Engineer: The target is the RNA-binding protein KhpA from a Deltaproteobacteria bacterium: MQPGNRAIDLLGFIARGLVSRPEEISIEQVEDERGRLLRLKVAPSDLGMVIGREGATATAIRAVLTAATANEINARLDIVD

The starting nanobody, numbered sequentially along its chain: QVQLQESGGGLVQPGGSLRLSCAASGRLFSMHVHSWFRQAPGKEREFVAVASNLLKFLFYADSVQGRFTVSRDDAKNTVYLQMNSLKPEDTAVYYCAITNVDRDGDYKRYWGQGTQVTVSS

Modelled complex:
């Protein structure tokens, strides 16, 4: 089992449960100077559902991603359309 | 300020079952997330399962999918890990964890002390 696959799989599973157009989901793992960043792209019409009121859903998603790793304090996630 | 207490570990034969409990005390916010990890001797701590009540979501490591089940008793702030069809490869110390978002918006990770599970013939 590859570690990078788990984070992408987990994020994909969460997003599919939230959006109305799951076929528009794409997930990119990128490396920047601060380390690993996950970038979730959804249909523009689904952006509000994934972010949630005052960002609450996005915060919950980041908490789940963080909770699934033994070593990270906070998961890094960008949500874009 | 969250304390976690695991229990339910022990010695079991291959094919057997155990149920682990993780009782939490202290302030849990609505966005808290429960997770289970395990660590076998000489290996890194590895992910087993994660559960979010807010997202109504459960996710398992491939190695335990279909054999392990997470459940909750919200009145007791307790999460369970039902482990069926146990294999020698499941031998490890099992840790529960909570990822909690405090009033300042910071994530805090809390770990239990662990409970030993040994699967041997």
């Amino acid at each position: 089992m590859q570690p990078g696959n788990r984070a992408i799989d987990l994020l994909g599973f969460i997003a599919r449960g939230l959006v109305s157009r799951p076929e528009e989901i794409s997930i990119e793992q990128v490396e920047d100077e601060r380390g690993r960043l996950l970038r979730l792209k959804v249909a523009p019409s689904d952006l509000g559902m994934v972010i949630g009121r005052e960002g609450a859903t996005a915060t919950a998603i980041r908490a789940v991603l963080t909770a699934a790793t033994a070593n990270e304090i906070n998961a890094r996630l960008d949500i874009v359309d | 300020q969250v304390q976690l207490q695991e229990s339910g570990g022990g010695l079991v034969q291959p094919g057997g079952s155990l149920r682990l409990s993780c009782a939490a005390s202290g302030r849990l916010f609505s966005m808290h997330v429960h997770s289970w990890f395990r660590q076998a001797p000489g290996k890194e701590r590895e992910f087993v399962a994660v559960a979010s009540n807010l997202l109504k979501f459960l996710f398992y490591a491939d190695s335990v999918q279909g054999r392990f089940t997470v459940s909750r008793d919200d009145a007791k702030n307790t999460v369970y890990l039902q482990m069926n069809s146990l294999k020698p490869e499941d031998t490890a110390v099992y840790y529960c964890a909570i990822t909690n978002v405090d009033r300042d918006g910071d994530y805090k990770r809390y770990w239990g002390q662990g409970t030993q599970v040994t699967v041997s013939s």

Analyst: All structures and binding effects here are computed, not measured.

Engineer: What does R109→S in the binder's CDR3 do?

Analyst: It is computed to be unfavorable. Arginine hydrogen-bonds to the target backbone at T66 and T69 and lies against A67, whereas serine only grazes T66, probably being too short. The binder's S35 also loses its hydrogen bond to A67.

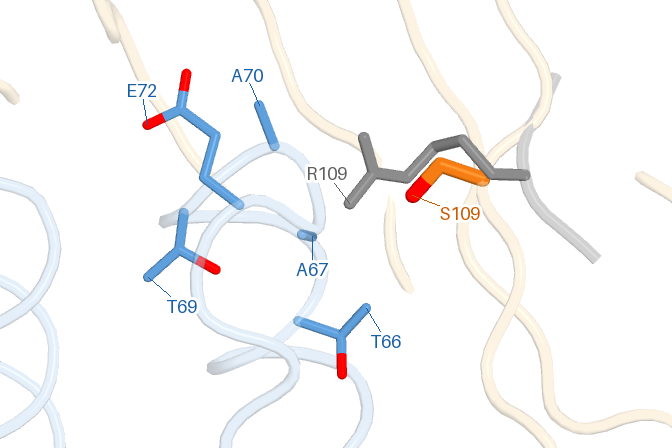
R109→S near target T66, A67 and T69, with the old side chain gray, the new one orange and target residues blue. Dashes in these pictures mark polar contacts in a single prediction; the discussion ignores those that don't recur across predictions.

Engineer: And Y107→G, in the same loop?

Analyst: It is predicted to be harmless, but no gain, so the starting design remains the incumbent. Tyrosine contacts target R62, A63 and N74 and hydrogen-bonds to the T59 backbone. Glycine instead bonds through its backbone to I73 and N74, which may compensate.

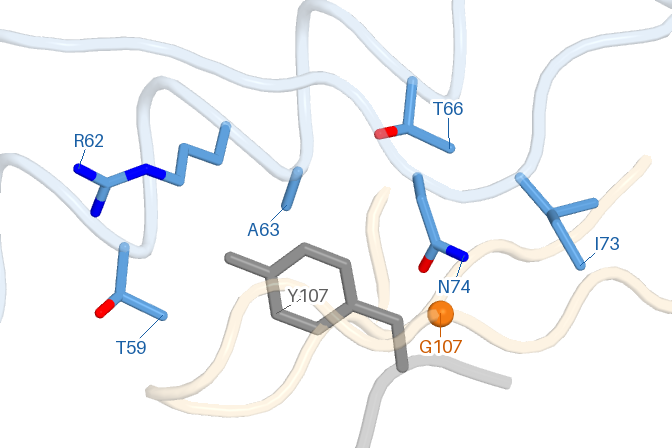
Y107→G near target T59, R62, I73 and N74.

Engineer: What about Y107→Q?

Analyst: The modelled interface improves, and this mutant becomes the incumbent. Glutamine gives up the bond to target T59, keeps contact with A63 and hydrogen-bonds to T66. A flexible polar side chain seems to suit that threonine's hydroxyl.

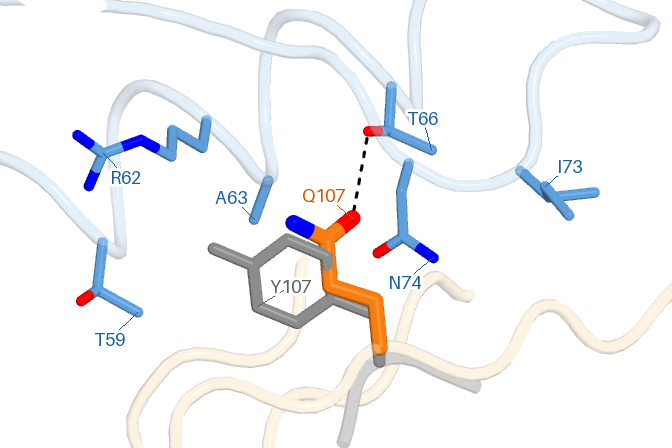
Y107→Q near target T59, A63 and T66.

Engineer: How does V33→T/F59→Y, in CDR1 and CDR2, compare?

Analyst: Predicted affinity is about unchanged, and neither edit is kept. Threonine, shaped much like valine, touches the same target residues, A63, V64 and A67. Tyrosine retains the ring's contacts with L10 and F13 and adds R6.

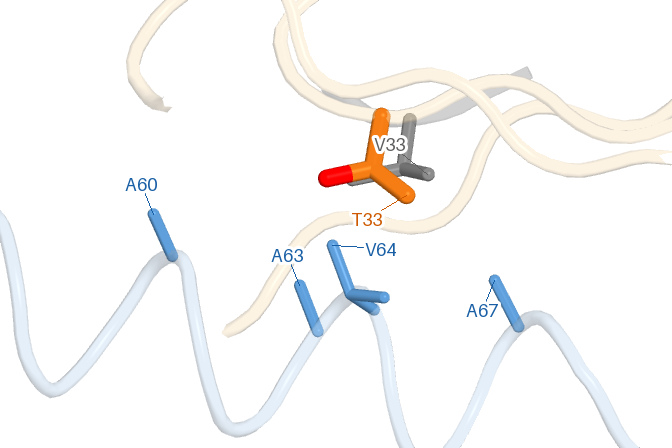
V33→T beside target A63, V64 and A67.

Engineer: What happens with L54→F in CDR2?

Analyst: It is expected to enhance affinity, and joins Q107 in the incumbent. Leucine touches target A60, while phenylalanine spans A56 and A60, and the binder's M31 now reaches A60 too. Small alanines plausibly leave a shallow helical surface that a flat ring covers well.

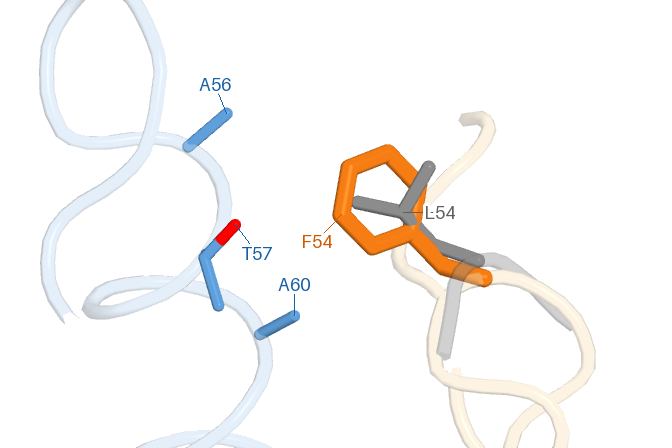
L54→F beside target A56, T57 and A60.

Engineer: And V33→W?

Analyst: The modelled interface deteriorates sharply. Tryptophan meets target A63, V64 and A67 just as valine does, but the binder's M31 loses A56, T59 and A60, and its D62 comes near the like-charged target D9. I infer that the bulky ring props the surfaces apart around M31.

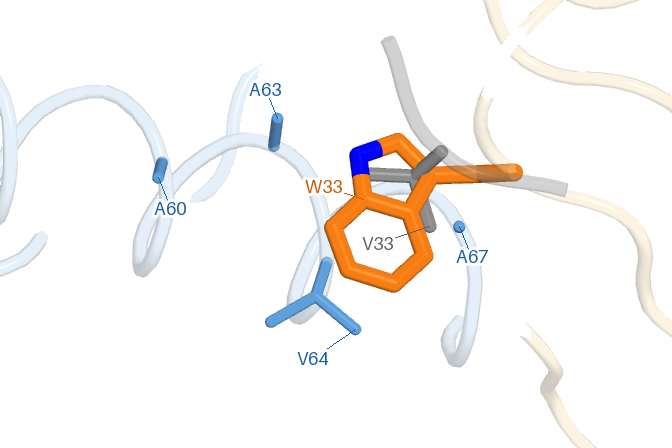
V33→W beside target A63, V64 and A67.

Engineer: What does F54→L/L55→I give?

Analyst: The pair is computed to be strongly unfavorable. Position 54 keeps target A56 but loses A60, while position 55 keeps I61 and trades A60 for L18 and T57. The binder sits differently, and its M31 comes away from the helix. Undoing the phenylalanine probably contributes, and isoleucine's branching near the backbone may too, but their shares are unresolved.

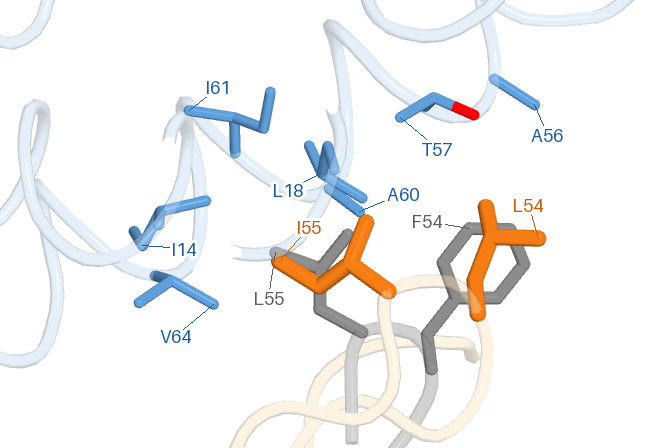
F54→L/L55→I near target L18, A56, T57, A60 and I61.

Engineer: How does S52→A, also in CDR2, fare?

Analyst: It is predicted to be harmful. Serine and alanine both merely brush target V64, so the contacts don't explain this. The hydroxyl might support the loop's shape, but that is conjecture.

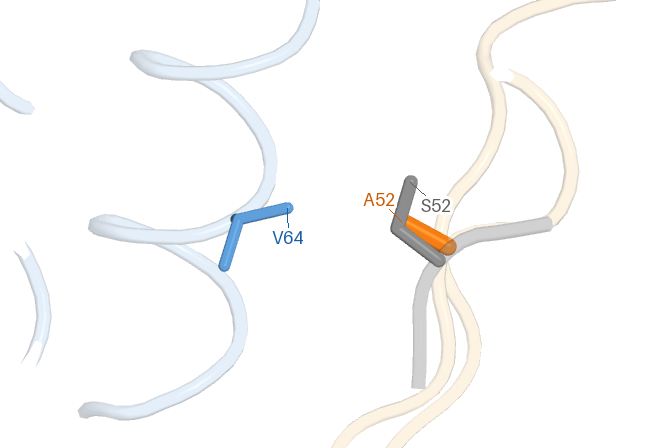
S52→A near target V64.

Engineer: And F54→L/V101→Y?

Analyst: That mutant is expected to reduce affinity greatly. Leucine again loses target A60. In CDR3, valine skims T59 and A63, and the larger tyrosine skims only T59. The binder repositions, with its M31 losing T59 and A60 and its V33 losing A67. The damage can't be assigned to tyrosine alone.

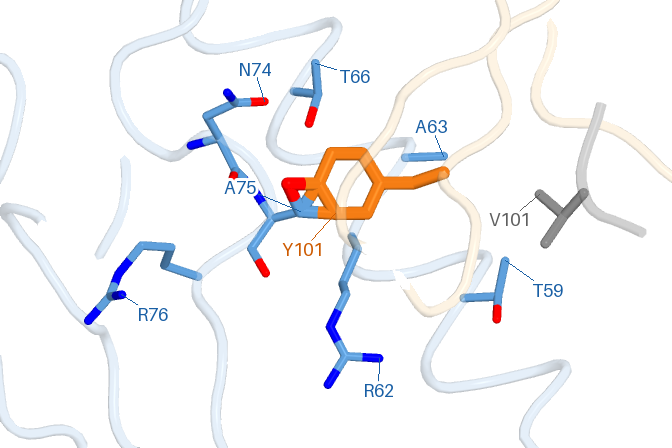
V101→Y near target T59, R62 and A63, with the old binder laid onto the new pose.

Engineer: What does F59→D do?

Analyst: The modelled interface holds about level, and the incumbent keeps F59. Aspartate touches target L10 and F13 as phenylalanine does. A charge would usually be costly against such hydrophobic partners, so this position may be partly exposed to solvent.

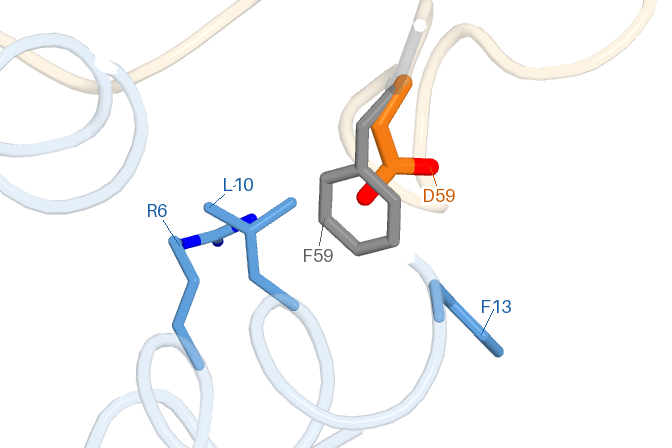
F59→D near target R6, L10 and F13.

Engineer: And F59→L?

Analyst: It is computed to be neutral and isn't adopted. Leucine keeps target F13 and exchanges L10 for M1. An aromatic ring appears dispensable here.

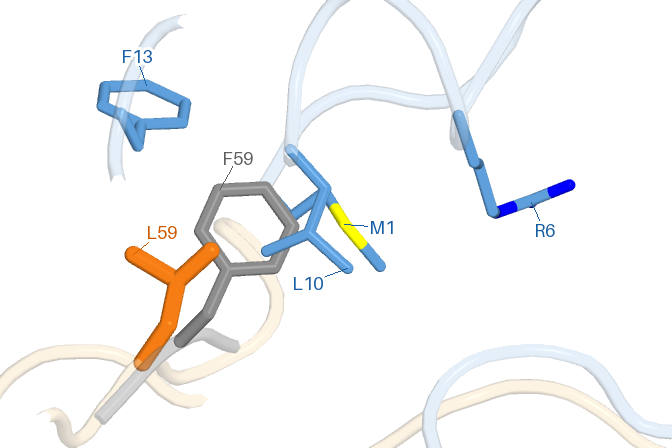
F59→L near target M1, L10 and F13.

Engineer: What about M31→S/V33→L in CDR1?

Analyst: Together they are predicted to be very harmful. Methionine lies across target A56, T59 and A60, whereas serine makes no lasting contact. Leucine retains valine's partners, A63, V64 and A67. Lost hydrophobic coverage at 31 is a plausible cause, though extra bulk at 33 could also matter.

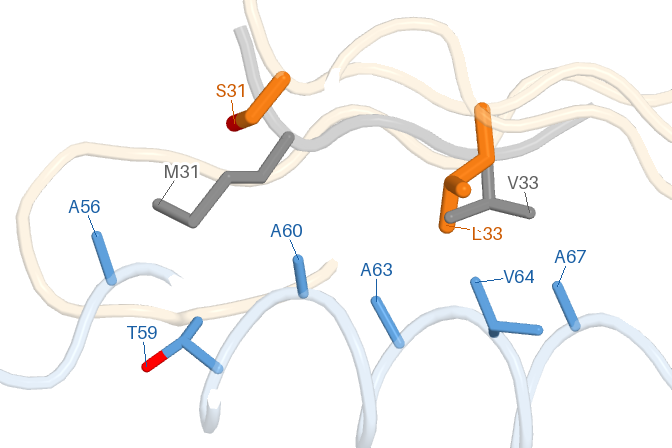
M31→S/V33→L along target A56, T59, A60, A63, V64 and A67.

Engineer: How does T99→V/Q107→E in CDR3 turn out?

Analyst: Expected affinity hardly moves, so the incumbent stands. Valine adds target A63 and A67 to threonine's contact with T66. Glutamate loses N74 and bonds to the A63 backbone, but preserves glutamine's hydrogen bond to T66, which may be the feature that counts. Opposing effects could also be cancelling.

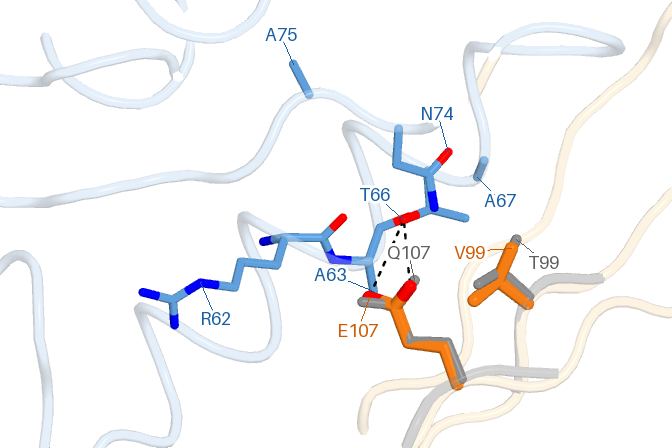
T99→V/Q107→E near target A63, T66, A67 and N74.

Engineer: And L55→P?

Analyst: The modelled interface deteriorates severely. Leucine rests against target A60 and I61, while proline makes only glancing contact with I14, L18 and A60. It probably leaves this hydrophobic patch underfilled, and its constrained backbone may distort CDR2.

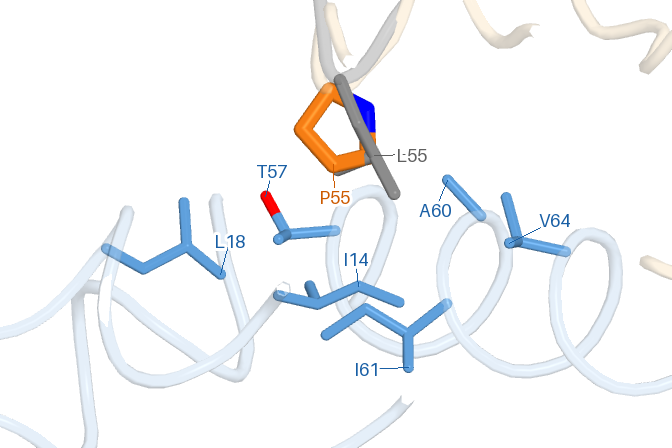
L55→P near target I14, L18, A60 and I61.

Engineer: What comes of L55→F/G105→S?

Analyst: This mutant is computed to be unfavorable. Phenylalanine keeps target A60 and I61 and adds I14, L18, T57 and V64. In CDR3, serine hydrogen-bonds to T59, which glycine only grazes. However, the binder's V50 loses V64, its F54 moves from A56 to T57, and its F59 loses F13. The ring may displace its neighbors, though serine could share the blame.

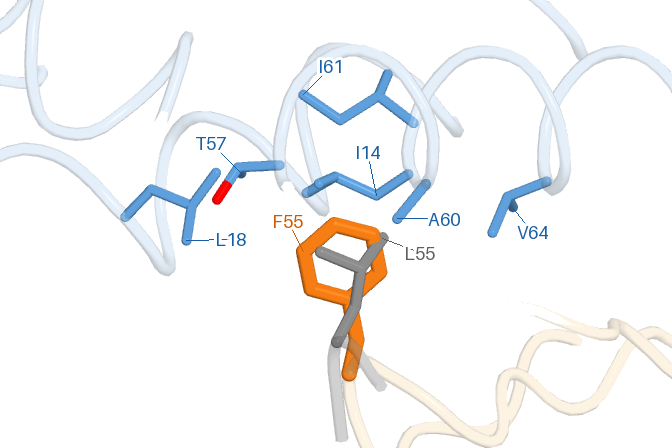
L55→F among target I14, L18, T57, A60, I61 and V64.

Engineer: What about F59→W?

Analyst: It is predicted to be harmless, without displacing the incumbent. Tryptophan adds target R6 and D9 to L10 and F13, while the binder's Q107 exchanges N74 for closer contact with T66. As with tyrosine, wider coverage from position 59 brings no evident benefit.

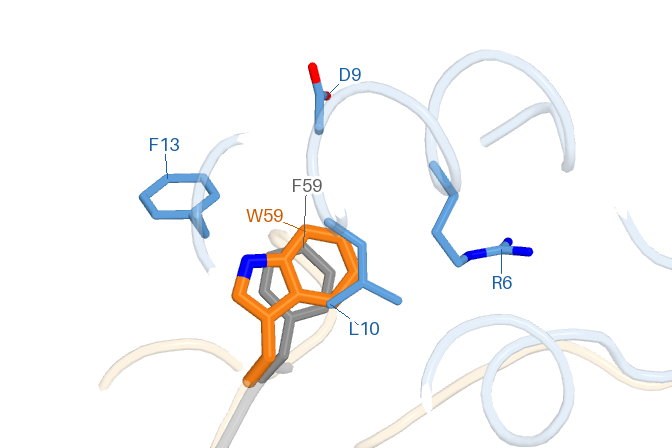
F59→W near target R6, D9, L10 and F13.

Engineer: And R109→K?

Analyst: Computed affinity is essentially the same, and arginine stays. In the incumbent, it hydrogen-bonds to the target backbone at T66, A67 and T69; lysine does so at T66, T69 and E72. Backbone carbonyls are exposed where a helix ends, so a long, positively charged donor likely suits this spot, consistent with serine's poorer result.

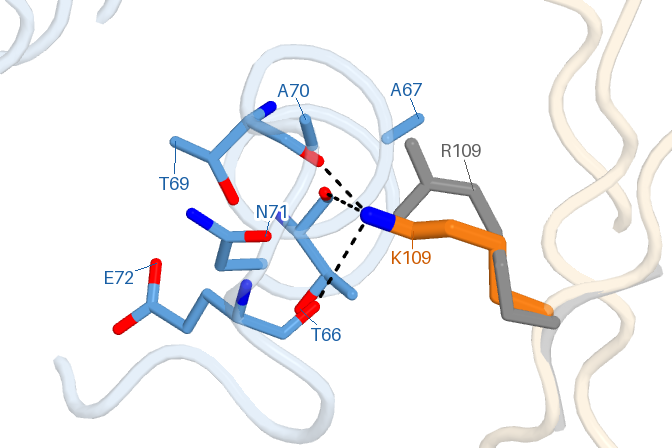
R109→K near target T66, A67, T69 and E72.

Engineer: What does F57→I/T99→V do?

Analyst: The pair is predicted to be helpful, and both edits enter the incumbent. In CDR2, phenylalanine touches target L10, F13, I14 and V64, while isoleucine keeps only F13, and the binder's V50 gains L10. Valine at 99 adds A67 to T66. The smaller residue at 57 may let its neighbors settle, and valine suits an alanine's methyl group, but neither edit appears alone, so the credit stays with the pair.

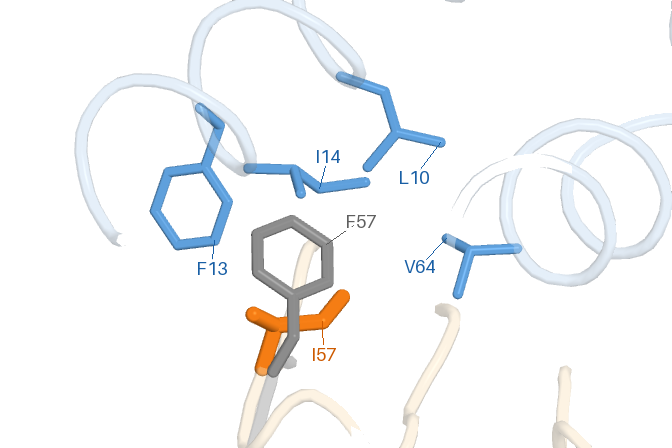
F57→I near target L10, F13, I14 and V64.

Engineer: Which design is best overall?

Analyst: That last mutant, carrying L54→F/F57→I/T99→V/Y107→Q. Its modelled interface is confidently predicted and greatly improved over the start. Its sequence is: QVQLQESGGGLVQPGGSLRLSCAASGRLFSMHVHSWFRQAPGKEREFVAVASNFLKILFYADSVQGRFTVSRDDAKNTVYLQMNSLKPEDTAVYYCAIVNVDRDGDQKRYWGQGTQVTVSS

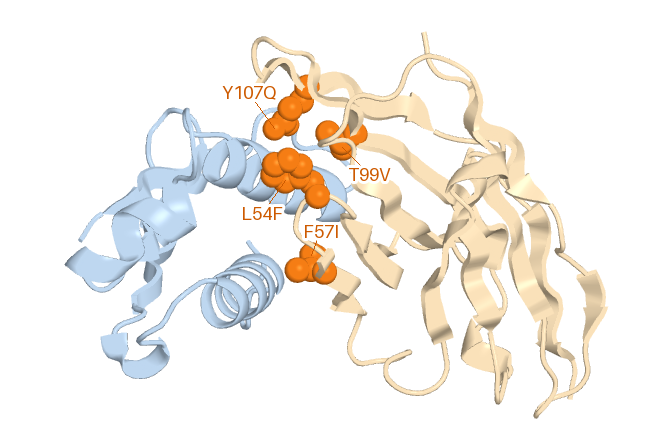
The whole final complex, with the target pale blue, the binder pale orange and side chains that differ from the start as orange spheres.

Engineer: What does this target want from a binder?

Analyst: The predictions favor close hydrophobic coverage of the alanine-rich target helix from A56 to A68. On the binder, that means phenylalanine at 54 and leucine at 55 around target A60, methionine at 31 alongside, and something valine-sized at 33. Isoleucine at 57 and valine at 99 are favored together. The binder's framework residues F37, F47 and W111 cover the helix end and following loop, though no mutant probes them.

Polar groups are favored toward that end: glutamine at binder position 107, bonding to target T66, and arginine or lysine at 109, reaching the backbone of T66 and T69. Binder position 59 tolerates aromatic, aliphatic and acidic side chains.

The predictions argue against tryptophan at 33, proline at 55, alanine at 52 and serine at 109. Combined edits also counsel caution about shortening M31, giving up F54 or otherwise reshaping L55. Added contacts are no guarantee, especially when neighboring residues lose theirs.